Changing a nanobody's interface with a LexA DNA-binding domain

The surface this nanobody covers is largely helical, edged by loops and short strands, and mixes hydrophobic side chains with polar and charged ones. It belongs to a LexA repressor DNA-binding domain-containing protein from Clostridium. All structures and binding outcomes here are computed, with no measurements behind them.

Target: MEKPKLVETAHAILNYIDSYTLEYGYSPTIREIGKAIGLKSTAAVYKHIQRLIRDGYLYKNHTCPRTLVVNKNPNDLLRDFLYRNDFRYKVENSKIIIDLK

Starting nanobody: QVQLQESGGGLVQPGGSLRLSCAASGSNIIGYEMGWYRQAPGKQRELVAAINVIGITTYADSVKGRFTISRDNAKNTVYLQMNSLKPEDTAVYYCTARSELGYLRYWGQGTQVTVSS

Backbone model:
Amino acid sequence: MEKPKLVETAHAILNYIDSYTLEYGYSPTIREIGKAIGLKSTAAVYKHIQRLIRDGYLYKNHTCPRTLVVNKNPNDLLRDFLYRNDFRYKVENSKIIIDLK
Amino acid sequence: QVQLQESGGGLVQPGGSLRLSCAASGSNIIGYEMGWYRQAPGKQRELVAAINVIGITTYADSVKGRFTISRDNAKNTVYLQMNSLKPEDTAVYYCTARSELGYLRYWGQGTQVTVSS
Repeated sequence: MEKPKLVETAHAILNYIDSYTLEYGYSPTIREIGKAIGLKSTAAVYKHIQRLIRDGYLYKNHTCPRTLVVNKNPNDLLRDFLYRNDFRYKVENSKIIIDLK
Repeated sequence: QVQLQESGGGLVQPGGSLRLSCAASGSNIIGYEMGWYRQAPGKQRELVAAINVIGITTYADSVKGRFTISRDNAKNTVYLQMNSLKPEDTAVYYCTARSELGYLRYWGQGTQVTVSS
């Protein structure tokens, strides 16, 4: 069970990695993540990253720096498209319901 | 849940400047794309400026070079510096916070900007 602050921190980390990677083509470092989200301890950032990997939100290539990847299945990709293009939508009973423009 | 409160609107002469502020409460804004929209009477709400989670900015063509959006995550606040204001900039300006994760979007109540002699 996640605490409210941990949910907020996980949200910030995932969105930061996603936005950073989209812009630059590679992930931010742990240090850059910590600075961006206001966590001074790299150990605390690592703990959040490990949890996100365990829960399937992130993947990393252990041999290269800057290799964190936000996992997105096809439904996530579809929702990303709808969100970025300002479509109104909701998810109910394994369906995505979209209000056409 | 994020609550957004705009301030800094008012009446200004053409060519003048205003700085809008958007103070967030209830949550930090770190994981949100922040933005300003405006709506003039009888028109649809339109994007003015946005700043994403990593600080990359986007502007409507009509305001490029005149407006600057910025964010201060430590103060939980977003700003819109508006220079060289024109009568067509007259509108209610709304602050918004948007996050793809959790499919969240929040709006402020708006602040009126009027550019008139």

Numbering runs sequentially along each chain, not by an antibody scheme. Every mutation is in the binder, and each mutant is built on and compared with the reference, the best design so far. The starting nanobody, our first reference, has no reliable docking position.

We begin with p.Asn28Asp and p.Tyr32Trp in CDR1, plus p.Ser99Arg in CDR3. None of the original residues has a known partner. In silico, this mutant should have lower affinity. Its position also remains uncertain, so contacts cannot explain the loss.

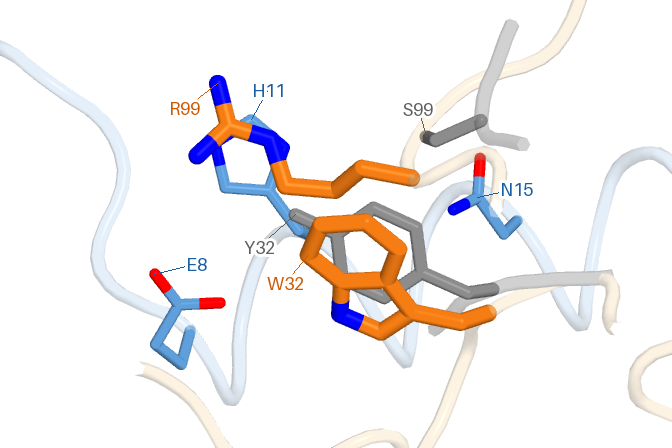
Mutations p.Ser99Arg and p.Tyr32Trp, overlaid near target Glu8, His11 and Asn15, with old side chains gray, new ones orange and target residues blue. Only one of the repeated predictions is pictured each time, with dashes for its possible hydrogen bonds; the text counts only contacts that most of the models share.

Next come p.Ser99Phe, p.Tyr103Asn and p.Leu104Phe, all in CDR3 and again without known partners. The predicted consequence for complex formation is a loss. Rearranging the loop's aromatics this way yields no dependable placement to interpret.

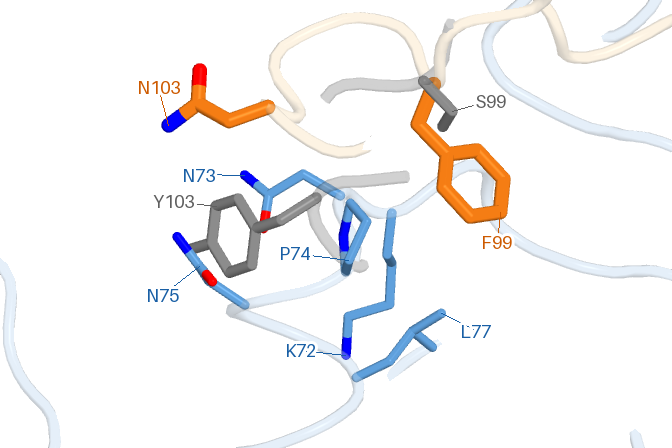
Mutations p.Ser99Phe and p.Tyr103Asn, overlaid near target Lys72, Asn73, Pro74, Asn75 and Leu77.

The mutation p.Glu100Trp replaces a CDR3 acid, whose contacts are likewise unknown, with a large aromatic. Predicted binding is greatly improved, and this mutant becomes the reference. The complex now has a defined geometry: Trp100 lies against target Leu6, Leu14, Asn15, Tyr57 and Val70 and hydrogen-bonds to Asp18. The indole probably anchors the loop in this partly hydrophobic patch, where glutamate would bring a negative charge close to Asp18.

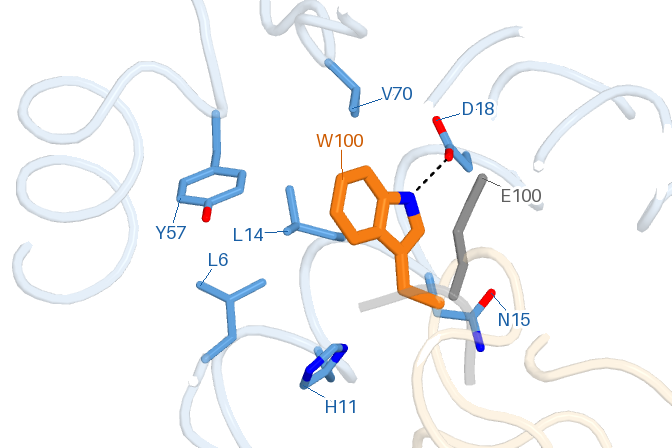
Mutation p.Glu100Trp, overlaid among target Leu6, Leu14, Asn15, Asp18, Tyr57 and Val70.

Now take p.Asn52Asp with p.Tyr103Lys. Asn52 in CDR2 grazes target Ser19, while Tyr103 rests on Lys3 and Arg79 and hydrogen-bonds to Asp76. The pair is expected to lower affinity sharply. Asp52 still grazes Ser19 and Lys103 forms a salt bridge with Asp76, but the ring's packing disappears, as does a hydrogen bond from binder Tyr37 to target Asp86. The salt bridge may be poor compensation, although either mutation could be responsible.

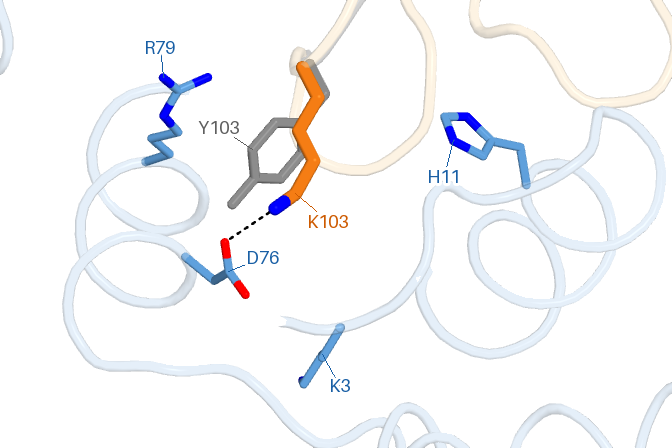
Mutation p.Tyr103Lys with target Lys3, His11, Asp76 and Arg79.

The mutation p.Leu101Trp enlarges a CDR3 residue that sits against target Asp76 and Asp80. Modelled binding deteriorates greatly. Trp101 reaches His11, Leu14 and Tyr57, while its neighbor Trp100 leaves Leu14 and Tyr57, loses its bond to Asp18 and moves toward Lys72 and Asp80. In this loop, the two indoles seem to compete for one patch.

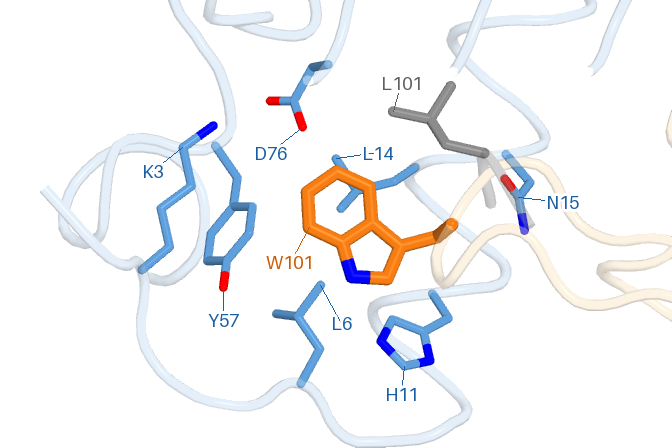
Mutation p.Leu101Trp with target His11, Leu14, Tyr57 and Asp76.

With p.Asn52Ser, we shorten the CDR2 residue that only brushes target Ser19. The predicted complex is strongly destabilized. Ser52 makes no lasting contact, but so small a difference hardly explains the result. Asparagine may help shape the loop.

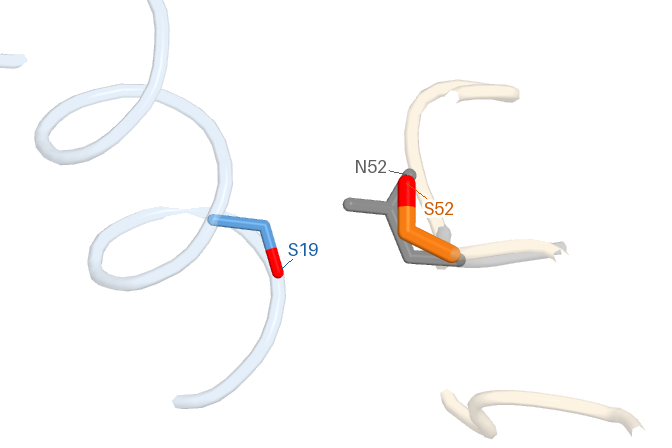
Mutation p.Asn52Ser with target Ser19.

In CDR1, p.Ile30Leu and p.Gly31Val alter an isoleucine touching target Ile37 and a glycine whose backbone hydrogen-bonds to Asn15. In silico, they should reduce affinity. Both interactions survive, and Val31 adds contact with Glu8 and Ala12. The contacts do not account for the loss, though a branched residue might strain a backbone suited to glycine.

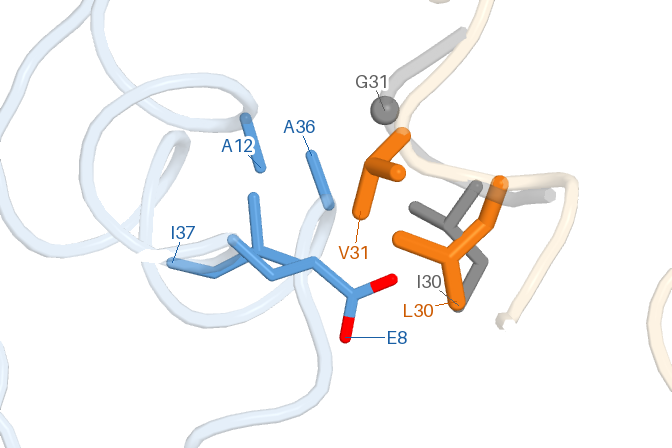
Mutations p.Gly31Val and p.Ile30Leu with target Glu8, Ala12, Ala36 and Ile37.

Nearby, p.Ser27Ala and p.Asn28His change a serine that hydrogen-bonds to target Glu8 and an asparagine that skims it. The prediction is a large loss. The binder no longer docks reliably. Alanine lacks the hydroxyl that bonded to Glu8, a plausible cause that cannot be separated from the histidine's effect.

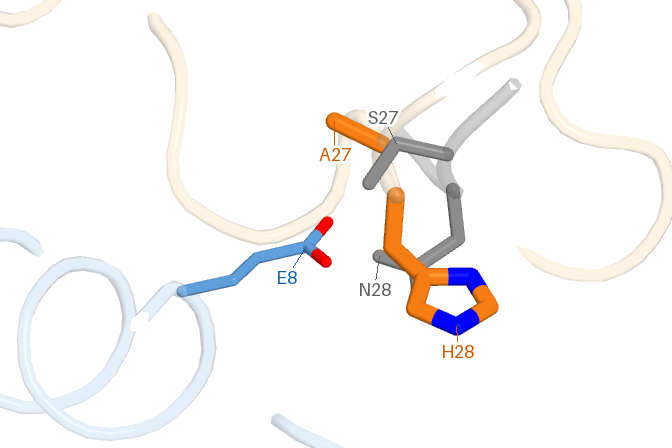
Mutations p.Asn28His and p.Ser27Ala with target Glu8.

The mutations p.Glu33Phe, p.Ile54Leu and p.Gly102Asn span all three CDRs. Glu33 hydrogen-bonds to target Tyr83, Ile54 nestles against Tyr16, Ser19, Tyr20 and Glu23, and Gly102 lightly meets Arg79, Tyr83 and Tyr89. Computed binding is much weakened. No trustworthy complex remains, so the lost carboxylate, the altered branching and the added amide are all suspects.

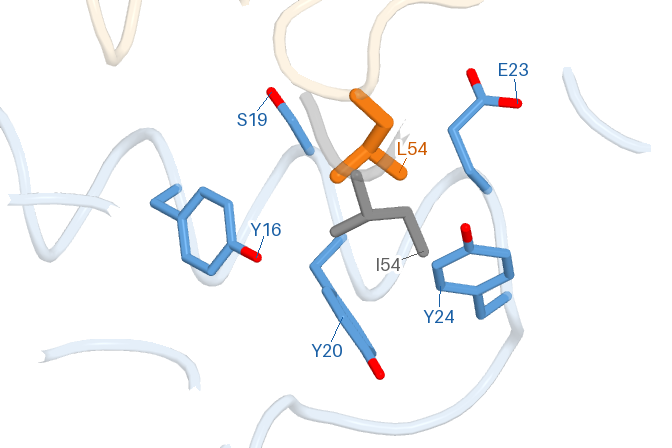
Mutation p.Ile54Leu with target Tyr16, Ser19, Tyr20, Glu23 and Tyr24.

The mutation p.Ser99Asp places an acid where serine lies against target His11. It is expected to cut affinity severely. Asp99 merely grazes Asn15, and three other interactions vanish: binder Tyr37 with target Asp86, Leu101 with Asp80, and Tyr103 with Lys3. A carboxylate here apparently unsettles the surrounding interface.

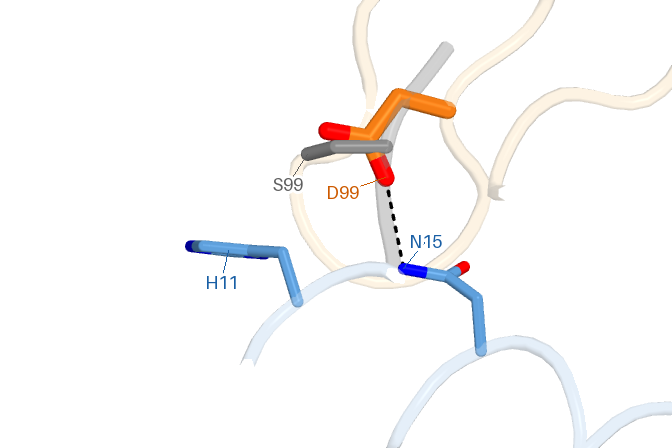
Mutation p.Ser99Asp with target His11 and Asn15.

The opposite charge, p.Ser99Arg, replaces the same serine beside target His11. Predicted binding falls steeply. The binder's placement becomes uncertain. Since both charges fare badly, as did the earlier mutant containing Phe99, this position probably suits something small and neutral.

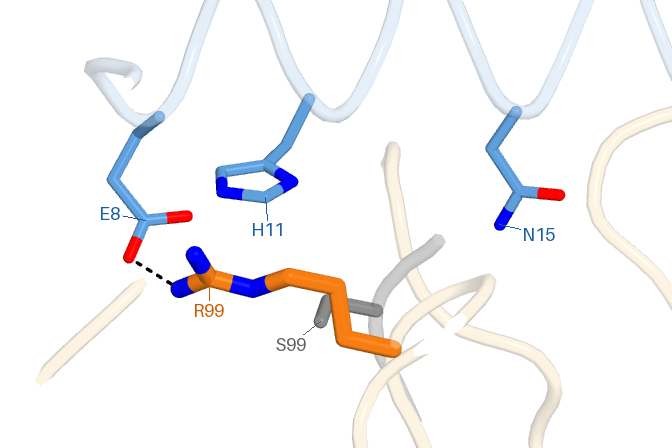
Mutation p.Ser99Arg with target Glu8, His11 and Asn15.

Consider p.Arg98Tyr, p.Gly102Phe and p.Tyr103Trp in CDR3. Arg98 leans on target Tyr83, Gly102 has only glancing contacts, and Tyr103 meets Lys3, Asp76 and Arg79. Together they stabilize the modelled complex, and all three enter the reference.

The binder shifts. Tyr98 keeps Tyr83 and hydrogen-bonds to the side chain of Asp80 and the backbone of Arg79 and Asp80. Phe102 contacts His11. Trp103 settles against Asn75, Leu78, Arg79, Val91 and Ile96, and its backbone bonds to Tyr89. Elsewhere, binder Glu33 gains a salt bridge with target Arg84, while Trp100 leaves Tyr57 and Leu101 leaves Asp76. Covering a second hydrophobic patch probably helps, but no single mutation can take the credit.

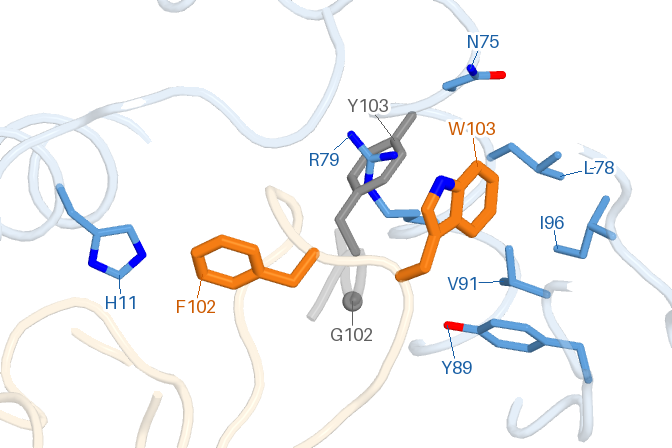
Mutations p.Tyr103Trp and p.Gly102Phe, overlaid among target His11, Leu78, Arg79, Tyr89, Val91 and Ile96.

Next are p.Ile56Val, p.Leu101Trp and p.Arg105Pro. Ile56 in CDR2 touches target Glu23 and Arg105 in CDR3 touches Tyr83, while Leu101 now hovers near Leu6, His11, Leu14, Asn15, Tyr57 and Arg79. In silico, affinity should barely change. Val56 and Pro105 keep those partners, and Trp101 fits against Leu6, His11, Leu14 and Tyr57. However, Glu33 stops packing against target Tyr83, and Tyr98 loses its bond to the Arg79 backbone. Gains and losses may cancel.

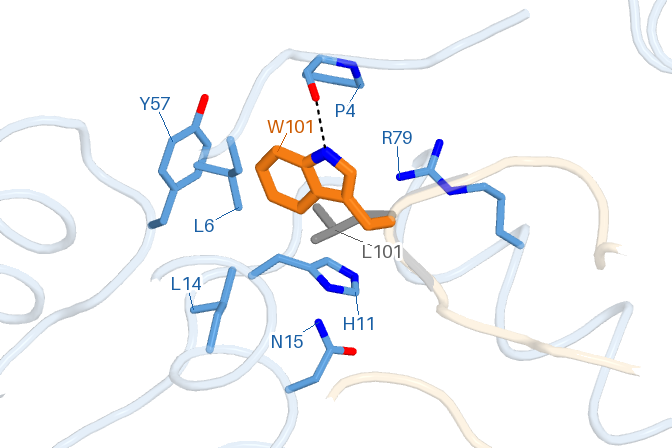
Mutation p.Leu101Trp with target Leu6, His11, Leu14, Tyr57 and Arg79.

Another mutant pairs p.Leu101Trp with p.Leu104Gly. Leu101 has the same loose contacts, and Leu104 scarcely reaches target Tyr89. The prediction is a gain, and both mutations join the reference. Trp101 covers Lys3, Leu6, His11, Leu14 and Tyr57, while Gly104 takes over the backbone hydrogen bond to Tyr89 from Trp103. The earlier shift of Trp100 away from Tyr57 may have made room for a second indole, and glycine may let the loop adjust. Their separate contributions are unknown.

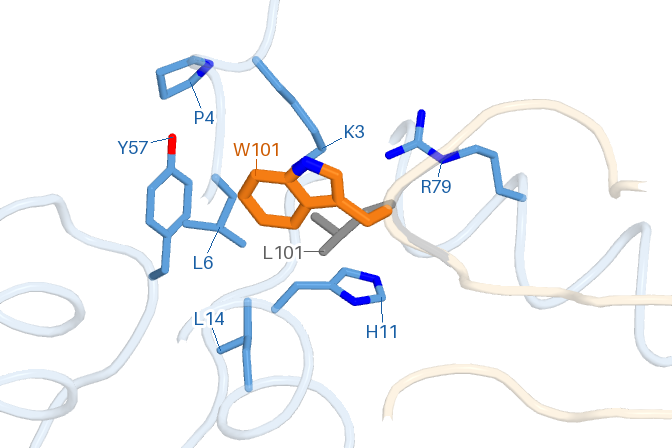
Mutation p.Leu101Trp with target Lys3, Leu6, His11, Leu14 and Tyr57.

The mutation p.Arg105Lys changes a residue that lies on target Tyr83 and now forms a salt bridge with Asp86. Predicted binding is essentially unchanged, so the reference stays. Lys105 retains the packing without the salt bridge, suggesting that the bridge contributes little.

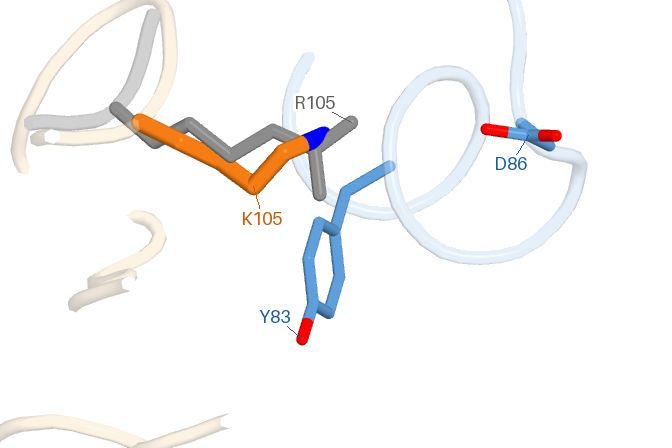
Mutation p.Arg105Lys with target Tyr83 and Asp86.

In CDR1, p.Ile30Leu and p.Gly31Ala replace an isoleucine touching target Ala12 and Ile37 and a glycine skimming His11, Ala12 and Asn15. Expected affinity stays about the same. Leu30 keeps only Ile37, while Ala31 meets His11 and Ala12 and bonds through its backbone to Asn15. Binder Val53 loses contact with target Asn15 and Tyr16, and Trp100 stops packing against Asp18, so the changes probably offset each other.

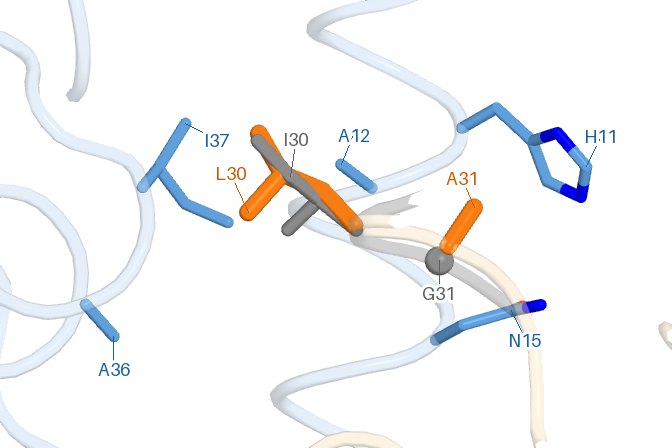
Mutations p.Ile30Leu and p.Gly31Ala with target His11, Ala12, Asn15, Ala36 and Ile37.

The best design carries p.Arg98Tyr, p.Glu100Trp, p.Leu101Trp, p.Gly102Phe, p.Tyr103Trp and p.Leu104Gly. It has a confidently modelled interface and is predicted to bind far better than the starting nanobody.

Final nanobody: QVQLQESGGGLVQPGGSLRLSCAASGSNIIGYEMGWYRQAPGKQRELVAAINVIGITTYADSVKGRFTISRDNAKNTVYLQMNSLKPEDTAVYYCTAYSWWFWGRYWGQGTQVTVSS

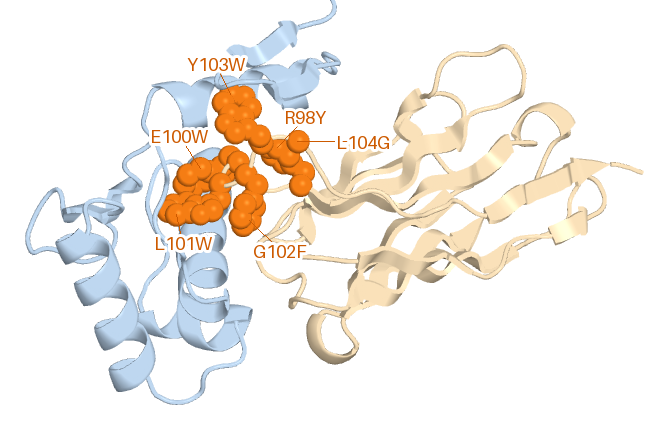
The whole final complex, with the target pale blue, the binder pale orange and side chains that differ from the start as orange spheres.

Against this target, the predictions favor an aromatic CDR3. Trp100, the only gain traced to a single mutation, ends up against target Leu14, Val70 and Lys72, with hydrogen bonds to Asn15 and Asp18. Trp101 covers the Leu6 and Tyr57 patch, and Trp103 covers Leu78, Val91 and Ile96. Tyr98 bonds to Asp80, Phe102 meets His11, and Gly104 offers its backbone to Tyr89. Among these rings, position 99 appears to need a small, neutral residue such as serine, which bonds to His11 and Asn15.

Outside CDR3, the predictions favor keeping polar Ser27 and Asn28 at target Glu8, acidic Glu33 at Tyr83 and Arg84, aliphatic Ile30, Val53 and Ile54 against the helices, and Asn52 despite its minimal contact. Positions 56 and 105 look more tolerant. The changes to avoid are charge or bulk at 99, probably lysine at 103 or valine at 31, and a tryptophan at 101 before the rest of the loop can accommodate it.